Swaps in a minibinder against a Nostocales UspA domain-containing protein

The target was a UspA domain-containing protein from Nostocales, possibly a single domain of it.

Target sequence: MSSPFSGFENTILTFQVADRTYTINAVGNRSLNYQPLIIKAVLKPTTDTSTVNRYANEIQQFAGADGHATLLEGYLVEPQAYPQGIEFLAEADIEIVVVIGKPETGRFKLLPVVQSPYVVAMGIDAITPIRGIFRRN

Starting minibinder: GFSDEEIFQFLLDVGEIVVKDKGMSEKEFEKIKKEAKKKLKKVKDSSEAKVVIDFLRRLFKKVFNQ

The predicted pose of the binder on its target:
């Protein structure tokens, strides 16, 4: 069951996922331990104006006062290879493989994605849409 | 079938962005797009859509990864 997106990867996302353990610091406070989860995706800029307007507040907040941020959309490559049901942290470090231009690194904020009726109609869980906001370093 | 046409169009959109950035002729990419769409019209069921996706994958690899 190979992904239709295999060979089209242009994005590497590194999320931090809690591993259900914790570390106690010198003053006795507990903090969760995290492990990196590296995810491959194929993304493109979102150009649909109504979609961009829907997320305009989130884009502005993530970009900051002087920054620019880009709404990206696409699909995970081989999503069945990743743990199911894990809630990702909202932000990831991103290494951009050279498909949407010159290689760029930055921050990626994951946005909720409404499940596509087409994915449900096919009965194939390997097609996993993803959307997020990219801010380069 | 679901997603076959959406996936093809999405991958073509990704390819067009990269082609414009890498300086390939738009006329050359338009020929590739027309060939891919022509192959898609000949495919009547979803199981044959993998052939068109594999065609696009080979073209992307040839163009973008040497």
């Amino acid at each position: 069951m190979s992904s239709p997106f295999s060979g089209f990867e242009n994005t590497i996302l590194t999320f931090q996922v809690a591993d259900r353990t914790y570390t106690i610091n010198a003053v006795g406070n507990r903090s969760l331990n995290y492990q990196p989860l590296i995810i491959k995706a194929v993304l493109k800029p979102t150009t649909d104006t109504s979609t961009v307007n829907r997320y305009a507040n989130e884009i502005q907040q993530f970009a900051g006062a002087d920054g620019h941020a880009t709404l990206l959309e696409g699909y995970l490559v081989e999503p069945q290879a990743y743990p199911q049901g894990i809630e990702f942290l909202a932000e990831a470090d991103i290494e951009i493989v050279v498909v949407i231009g010159k290689p760029e690194t930055g921050r990626f904020k994951l946005l909720p994605v409404v499940q596509s009726p087409y994915v449900v109609a096919m009965g194939i869980d390997a097609i996993t849409p993803i959307r997020g906001i990219f801010r380069r370093n | 079938g679901f997603s076959d046409e959406e996936i093809f169009q999405f991958l073509l959109d990704v390819g067009e962005i990269v082609v414009k950035d890498k300086g390939m002729s738009e006329k050359e990419f338009e020929k590739i797009k027309k060939e891919a769409k022509k192959k898609l019209k000949k495919v009547k069921d979803s199981s044959e859509a993998k052939v068109v996706i594999d065609f696009l994958r080979r073209l992307f690899k040839k163009v973008f990864n040497q």

All structures here were modelled, and every effect on binding is a prediction rather than a measurement.

The first step was L11M+I17F+R57F. On binder helix 1, L11 lay against target F5 and F8, and I17 against target I100. R57, on helix 3, hydrogen-bonded to the backbone of target P4 and S6 and rested along S6, G7 and F8. With these swaps in place, the target was predicted to be engaged worse than by the starting design, which remained the running best. No reliable pose emerged. Phenylalanine cannot supply arginine's hydrogen bonds, which was one plausible cost among the three changes.

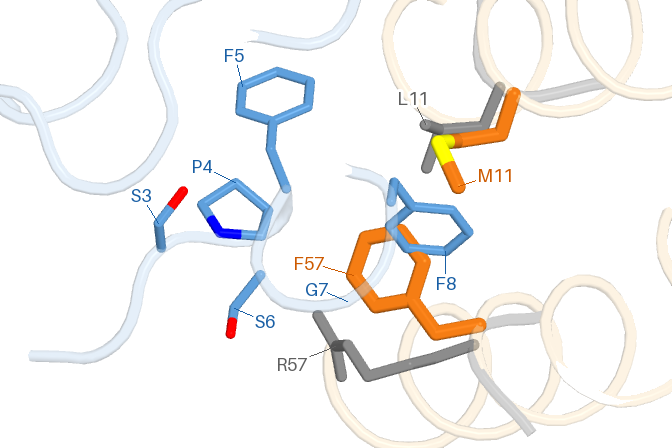
R57F and L11M near target P4, F5, S6 and F8, overlaid on the earlier pose, with old side chains gray, new ones orange and target residues blue. Dashes in these pictures mark polar contacts in a single prediction; a bond that most other predictions lack is treated as absent in the text.

Next came S3Y+E6Q+F10G. Binder S3 grazed target Y118, E6 had no lasting contact, and F10 covered the target strand residues V42, K44, G74 and Y75. The predicted affinity trailed that of the running best. The variant could not be placed with confidence. Glycine removed a broad packing surface and tends to destabilize helices, making F10G the likeliest cause.

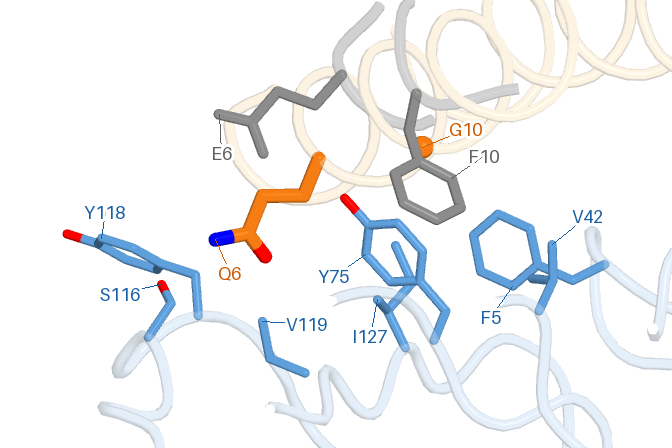
F10G and E6Q with target F5, V42, Y75 and Y118.

In D21N+R57W, binder D21 had only brushed target G101 and K102, while R57 had bonded to the backbone of the target's N-terminal loop. When the pair was introduced, the modelled complex was far weaker, and its geometry was uncertain. A rigid indole probably could not reach the loop's carbonyls as the long, flexible arginine did.

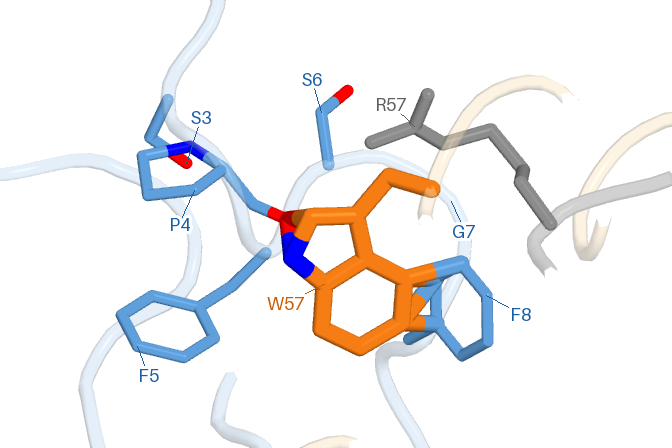
R57W beside target residues S3 to F8.

F2I+I17N changed binder F2, a loop residue touching target Y118 and I127, and I17, the partner of target I100. Predicted binding held about steady, so the running best was unchanged. The pose shifted: I2 met target Y75 and I127, N17 skimmed target K44 and P45, and binder F10 picked up target F5. Either the old contacts mattered little, or gains and losses cancelled.

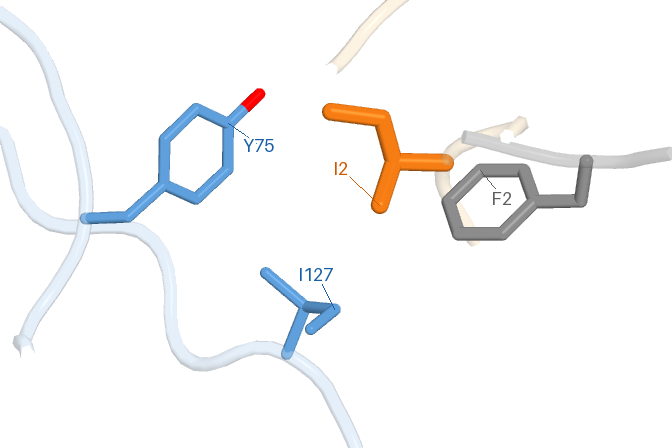
F2I with target Y75 and I127, the old binder overlaid on the new pose.

The following step was D4Y+V18L+K61Q. Of the three binder residues, only V18 had a steady partner, target V99. The variant's predicted affinity came out ahead, and it became the running best. None of the new side chains held a steady contact, although binder D21 gained a hydrogen bond to the backbone of target G101. The contacts did not explain the gain well; an indirect effect, such as leucine suiting a helix better than valine, was possible.

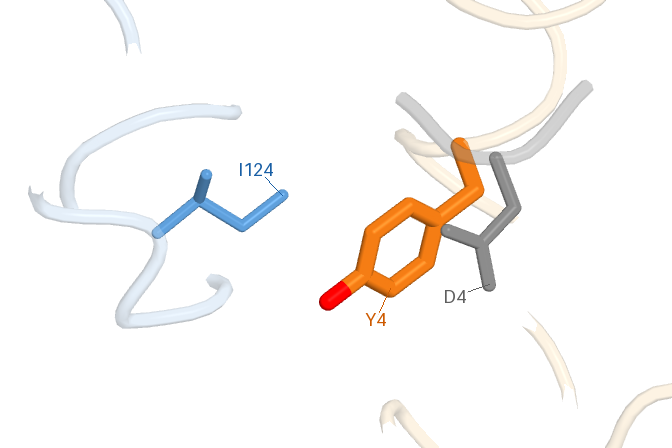
D4Y with target I124.

D13G+L56K replaced binder D13, which leaned on target K44, and L56, which sat at the edge of target F8. With both in place, the target was predicted to be engaged far worse than by the running best. There was no dependable model of the complex. Glycine may have loosened helix 1 while removing an acid next to the target's lysine, and K56 would have brought a charge to a hydrophobic spot.

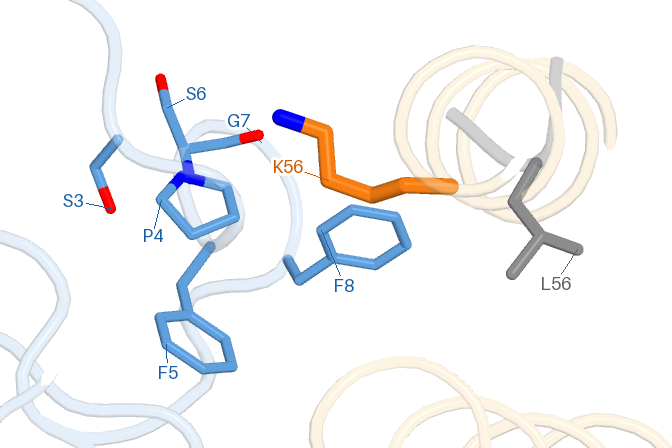
L56K near target F5 and F8, overlaid on the earlier pose.

In Y4K+L11F+R57M, binder Y4 had no regular partner, L11 lay against target F5 and F8, and R57 bonded to the backbone of target S3, P4 and S6. The computed affinity fell far short of the running best, and no clear pose was found. Methionine kept much of arginine's length but none of its donors, and a ring at position 11 may have crowded the target's phenylalanines.

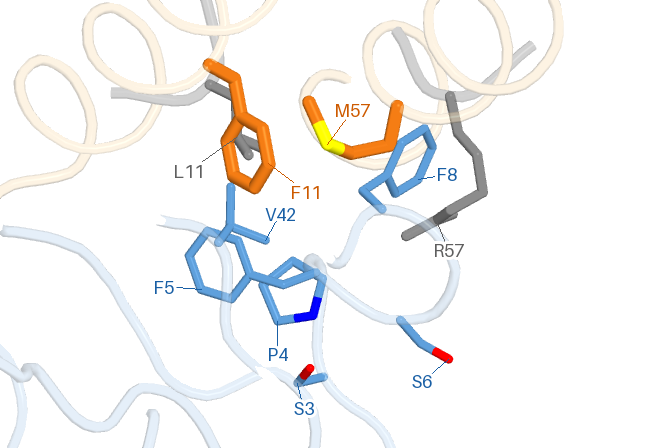
R57M and L11F with target P4, F5, S6, F8 and V42.

S3T+D21N+K62R altered binder S3, marginally in touch with target Y118, D21, which was hydrogen-bonded to the backbone of target G101, and K62, which had no steady contact. The predicted complex was about as tight as before, and the swaps were not kept. N21 bonded to the backbone of target V98 instead, while T3 and R62 found no partner. This tolerance of D21N pointed to R57W as the main problem when those two had been combined.

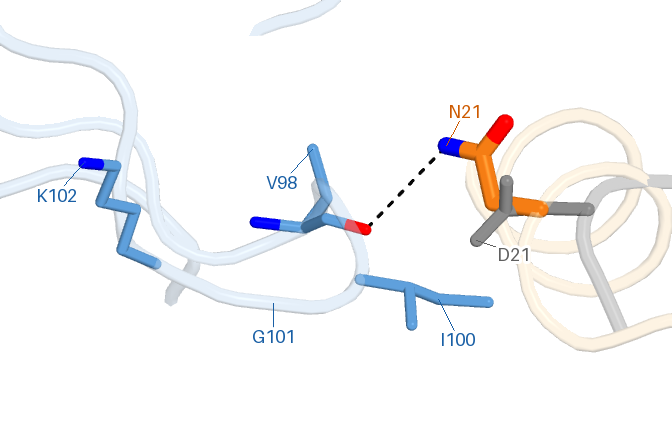
D21N with target V98, I100, G101 and K102.

Then came S3V+I7V+F10H. Binder S3 grazed target Y118, I7 touched target F5, Y118 and I127, and F10 spanned target V42, K44, G74 and Y75. When these were introduced, predicted binding stayed about level, and the running best stood. V3 brushed target I127, and V7 met target F5, Y75 and I127. H10 still covered target K44, G74 and Y75 and hydrogen-bonded to the backbone of V42, suggesting that another flat ring could serve here. Binder D13 gained a salt bridge with target K44, while D21 lost target G101.

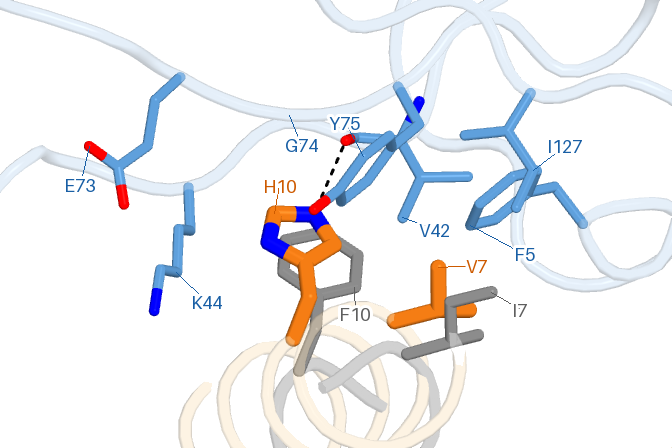
F10H and I7V with target F5, V42, K44, Y75 and I127.

L11K+D21L exchanged the binder leucine beside target F5 and F8 and the aspartate bonded to target G101. Set against the running best, the predicted affinity came out far behind. The binder's placement was unresolved. Burying a lysine against aromatic rings was probably costly, and leucine at position 21 could offer no side-chain hydrogen bond.

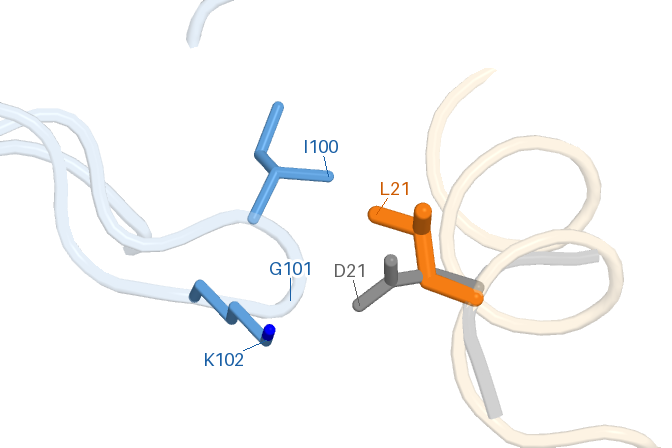
D21L near target I100, G101 and K102, overlaid on the earlier pose.

I17W+R57F acted on binder I17, next to target I100, and R57, bonded to the target's N-terminal backbone. With these in place, the target was expected to be engaged worse than by the running best. The modelling gave no trustworthy arrangement. The result echoed the first step, this time with L11 intact, but it still did not separate bulk at position 17 from the loss of arginine.

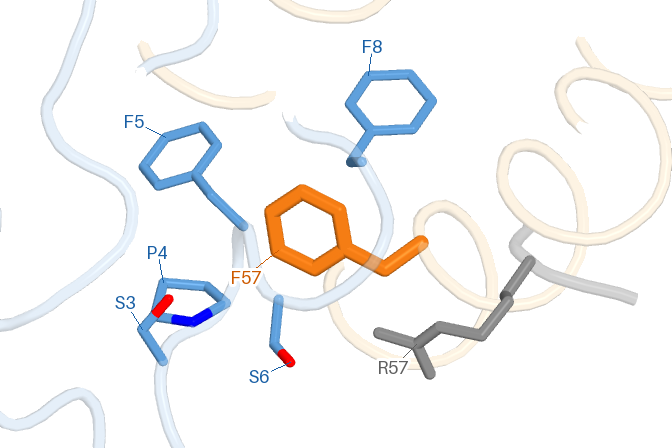
R57F with target S3, P4, F5, S6 and F8.

In E6Q+I53V+F60H, binder E6 had no steady partner, while on helix 3, I53 touched target P4 and F60 touched target F8. The predicted affinity was far below that of the running best, with no convincing pose. A shorter side chain at 53 and a more polar ring at 60 likely eroded the hydrophobic surface holding the target's loop, although a cost from E6Q could not be excluded.

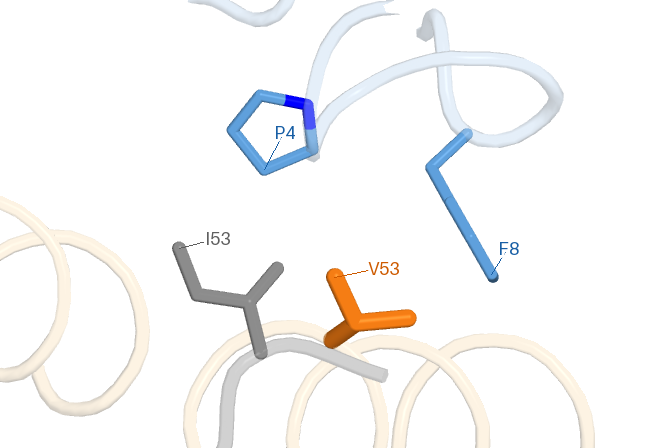
I53V with target P4 and F8.

F2R+L11D changed binder F2, which in the running best rested on target M122, and L11, the neighbor of target F5 and F8. When the pair was introduced, the computed complex was far weaker. No pose could be trusted. Both swaps put charges at hydrophobic contacts, and an aspartate stripped of water beside the target's phenylalanines seemed especially unfavorable.

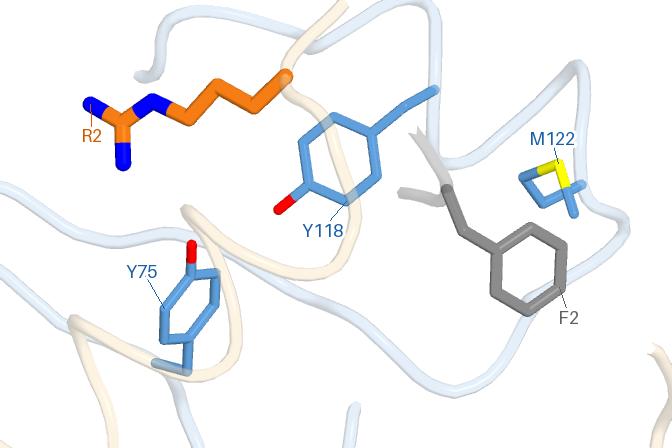
F2R near target Y75, Y118 and M122, overlaid on the earlier pose.

The next step, F2I+G15I, replaced binder F2, on target M122, and G15, a helix 1 residue with no steady contact. Predicted binding improved greatly, and this became the running best. I2 settled on target Y75, I15 lightly touched target F8, and binder F60 gained target G7, though D21 lost its hydrogen bond to target G101. Replacing a mid-helix glycine may have stiffened the helix and filled space near F8. F2I had brought no net gain earlier, which hinted at G15I, but its partner swap and background had been different.

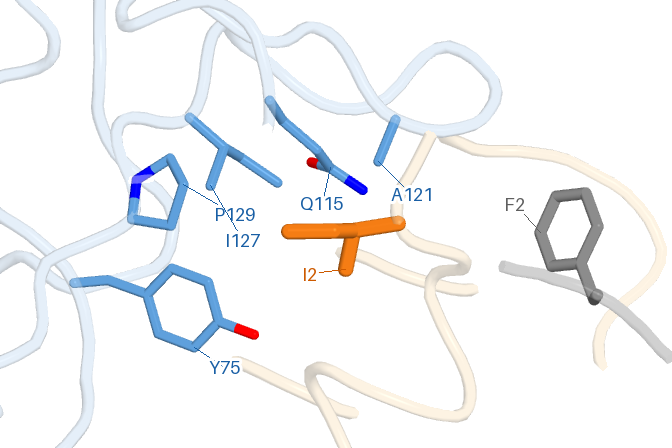
F2I with target Y75, A121 and I127, the old binder overlaid on the new pose.

F10D+L11N+D21H involved binder F10, now spread over target F5, V42, K44, G74 and Y75, along with L11, on target F5 and F8, and D21, on target G101. The variant's predicted affinity came out far behind the running best. It had no well-defined pose. Small polar side chains at both 10 and 11 probably removed the hydrophobic center of the helix 1 face.

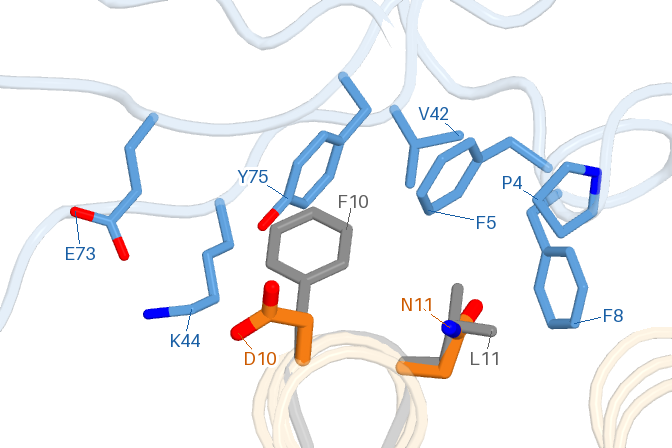
F10D and L11N near target F5, F8, V42, K44 and Y75, overlaid on the earlier pose.

In I2L+S3M+F10V, binder I2 had touched target Y75, S3 had no steady partner, and F10 had covered the strand patch and target F5. With these swaps, the target was predicted to be engaged worse than by the running best. The pose moved, L2 lost steady contact, and V10 kept only target Y75. M3 reached target Y118, V119 and A121, and binder D13 formed a salt bridge with target K44, while V14 lost K44. Valine was apparently too small to do the job of a ring.

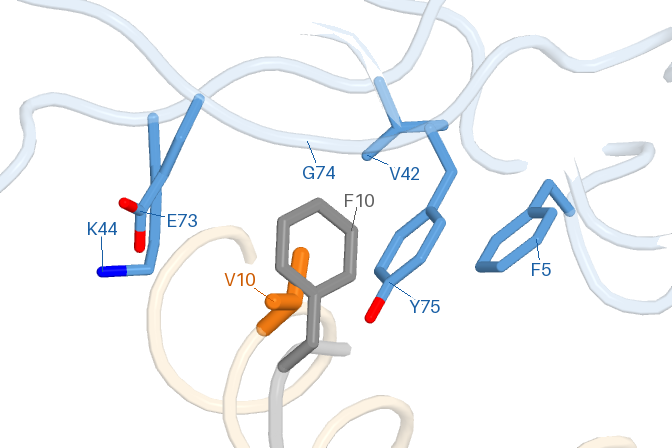
F10V with target F5, V42, K44, G74 and Y75.

G1S+D21S+F64W changed binder D21, which rested on target G101, and G1 and F64, neither in steady contact. The predicted affinity exceeded that of the running best, and all three swaps were carried forward. S1 stayed free, S21 hydrogen-bonded to the backbone of target I100, W64 reached target N10, and binder D13 gained a salt bridge with target K44. The short hydroxyl and the larger ring plausibly added contacts at the rim, though their shares could not be separated.

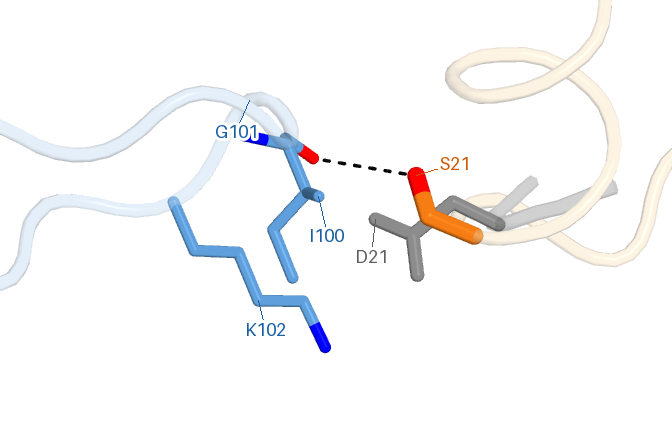
D21S with target I100, G101 and K102.

Next was I2G+Y4M+L18K. Binder I2 lay on target Y75, Y4 by now touched target M122 and hydrogen-bonded to its backbone, and L18 grazed target I100 and G101. When these were introduced, the modelled complex was weaker. G2 made no steady contact, M4 touched M122 without the hydrogen bond, and K18 met target V98. Binder S3 gained target Y118, but V14 lost target K44, and Q61 lost a bond that it had formed with the backbone of target G7. Giving up the isoleucine and the tyrosine hydroxyl likely loosened the binder's N-terminal end.

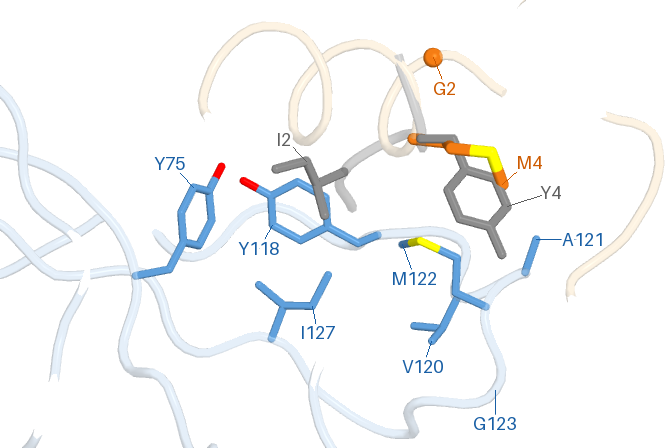
Y4M and I2G with target Y75, Y118, M122 and I127.

In V14T+S46A+R57Y, binder V14 had touched target V42 and K44, S46 had skimmed target M122 and G123, and R57 had bonded to the backbone of target P4 and S6. Predicted binding declined, and the swaps were dropped. T14 kept valine's partners and A46 still grazed M122. Y57 lay against target G7 and F8 but made no backbone bonds. Binder S21 gained target G101, but the D13 salt bridge was lost, as were the contacts of binder F60 and Q61 with target G7. Packing at 57 apparently could not replace arginine's hydrogen bonds.

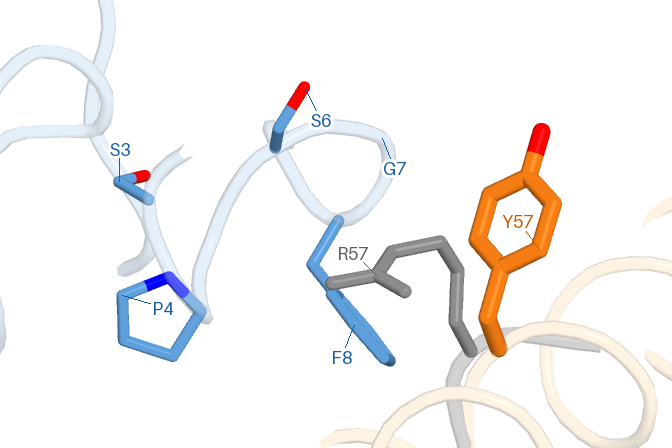
R57Y with target S3, P4, S6, G7 and F8.

The overall best design combined D4Y+V18L+K61Q, F2I+G15I and G1S+D21S+F64W. It was predicted to bind far better than the start, with a confidently modelled interface.

Final minibinder: SISYEEIFQFLLDVIEILVKSKGMSEKEFEKIKKEAKKKLKKVKDSSEAKVVIDFLRRLFQKVWNQ

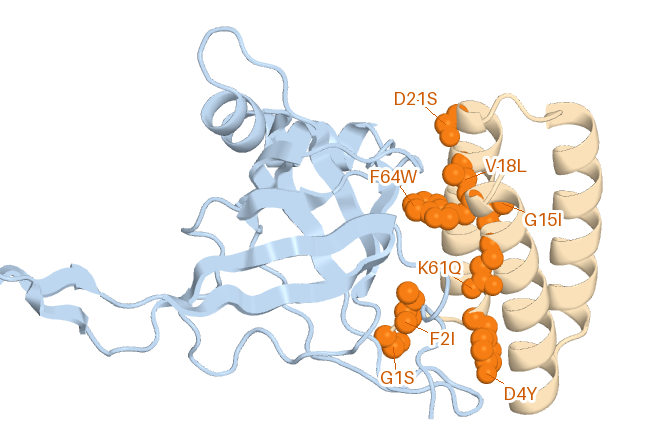
The final complex, with the target pale blue, the binder pale orange and side chains that differ from the start as orange spheres.

Overall, the predictions favored a binder that held the target's N-terminal loop between helices 1 and 3. That meant hydrophobic side chains at binder I7, L11, L56 and F60 around target F5 and F8, and arginine at 57 to bond with the backbone of target P4 and S6. Every variant that replaced L11 or R57 fared worse, even with hydrophobic substitutes, though none of those swaps was tested alone. On the target's V42, K44, G74 and Y75 patch, the predictions favored a ring at binder position 10, phenylalanine or possibly histidine, with V14 alongside and an acid at 13 facing K44.

At the edges, the favored design had I2 on target Y75, W64 on target N10, and Y4, S21 and Q61 hydrogen-bonded to the backbone of target M122, I100 and G7, respectively. It also had isoleucine in place of glycine at 15. The predictions argued against glycine within helix 1, small side chains at 10, charges at 2, 11 or 56, and aromatic or hydrophobic stand-ins for R57.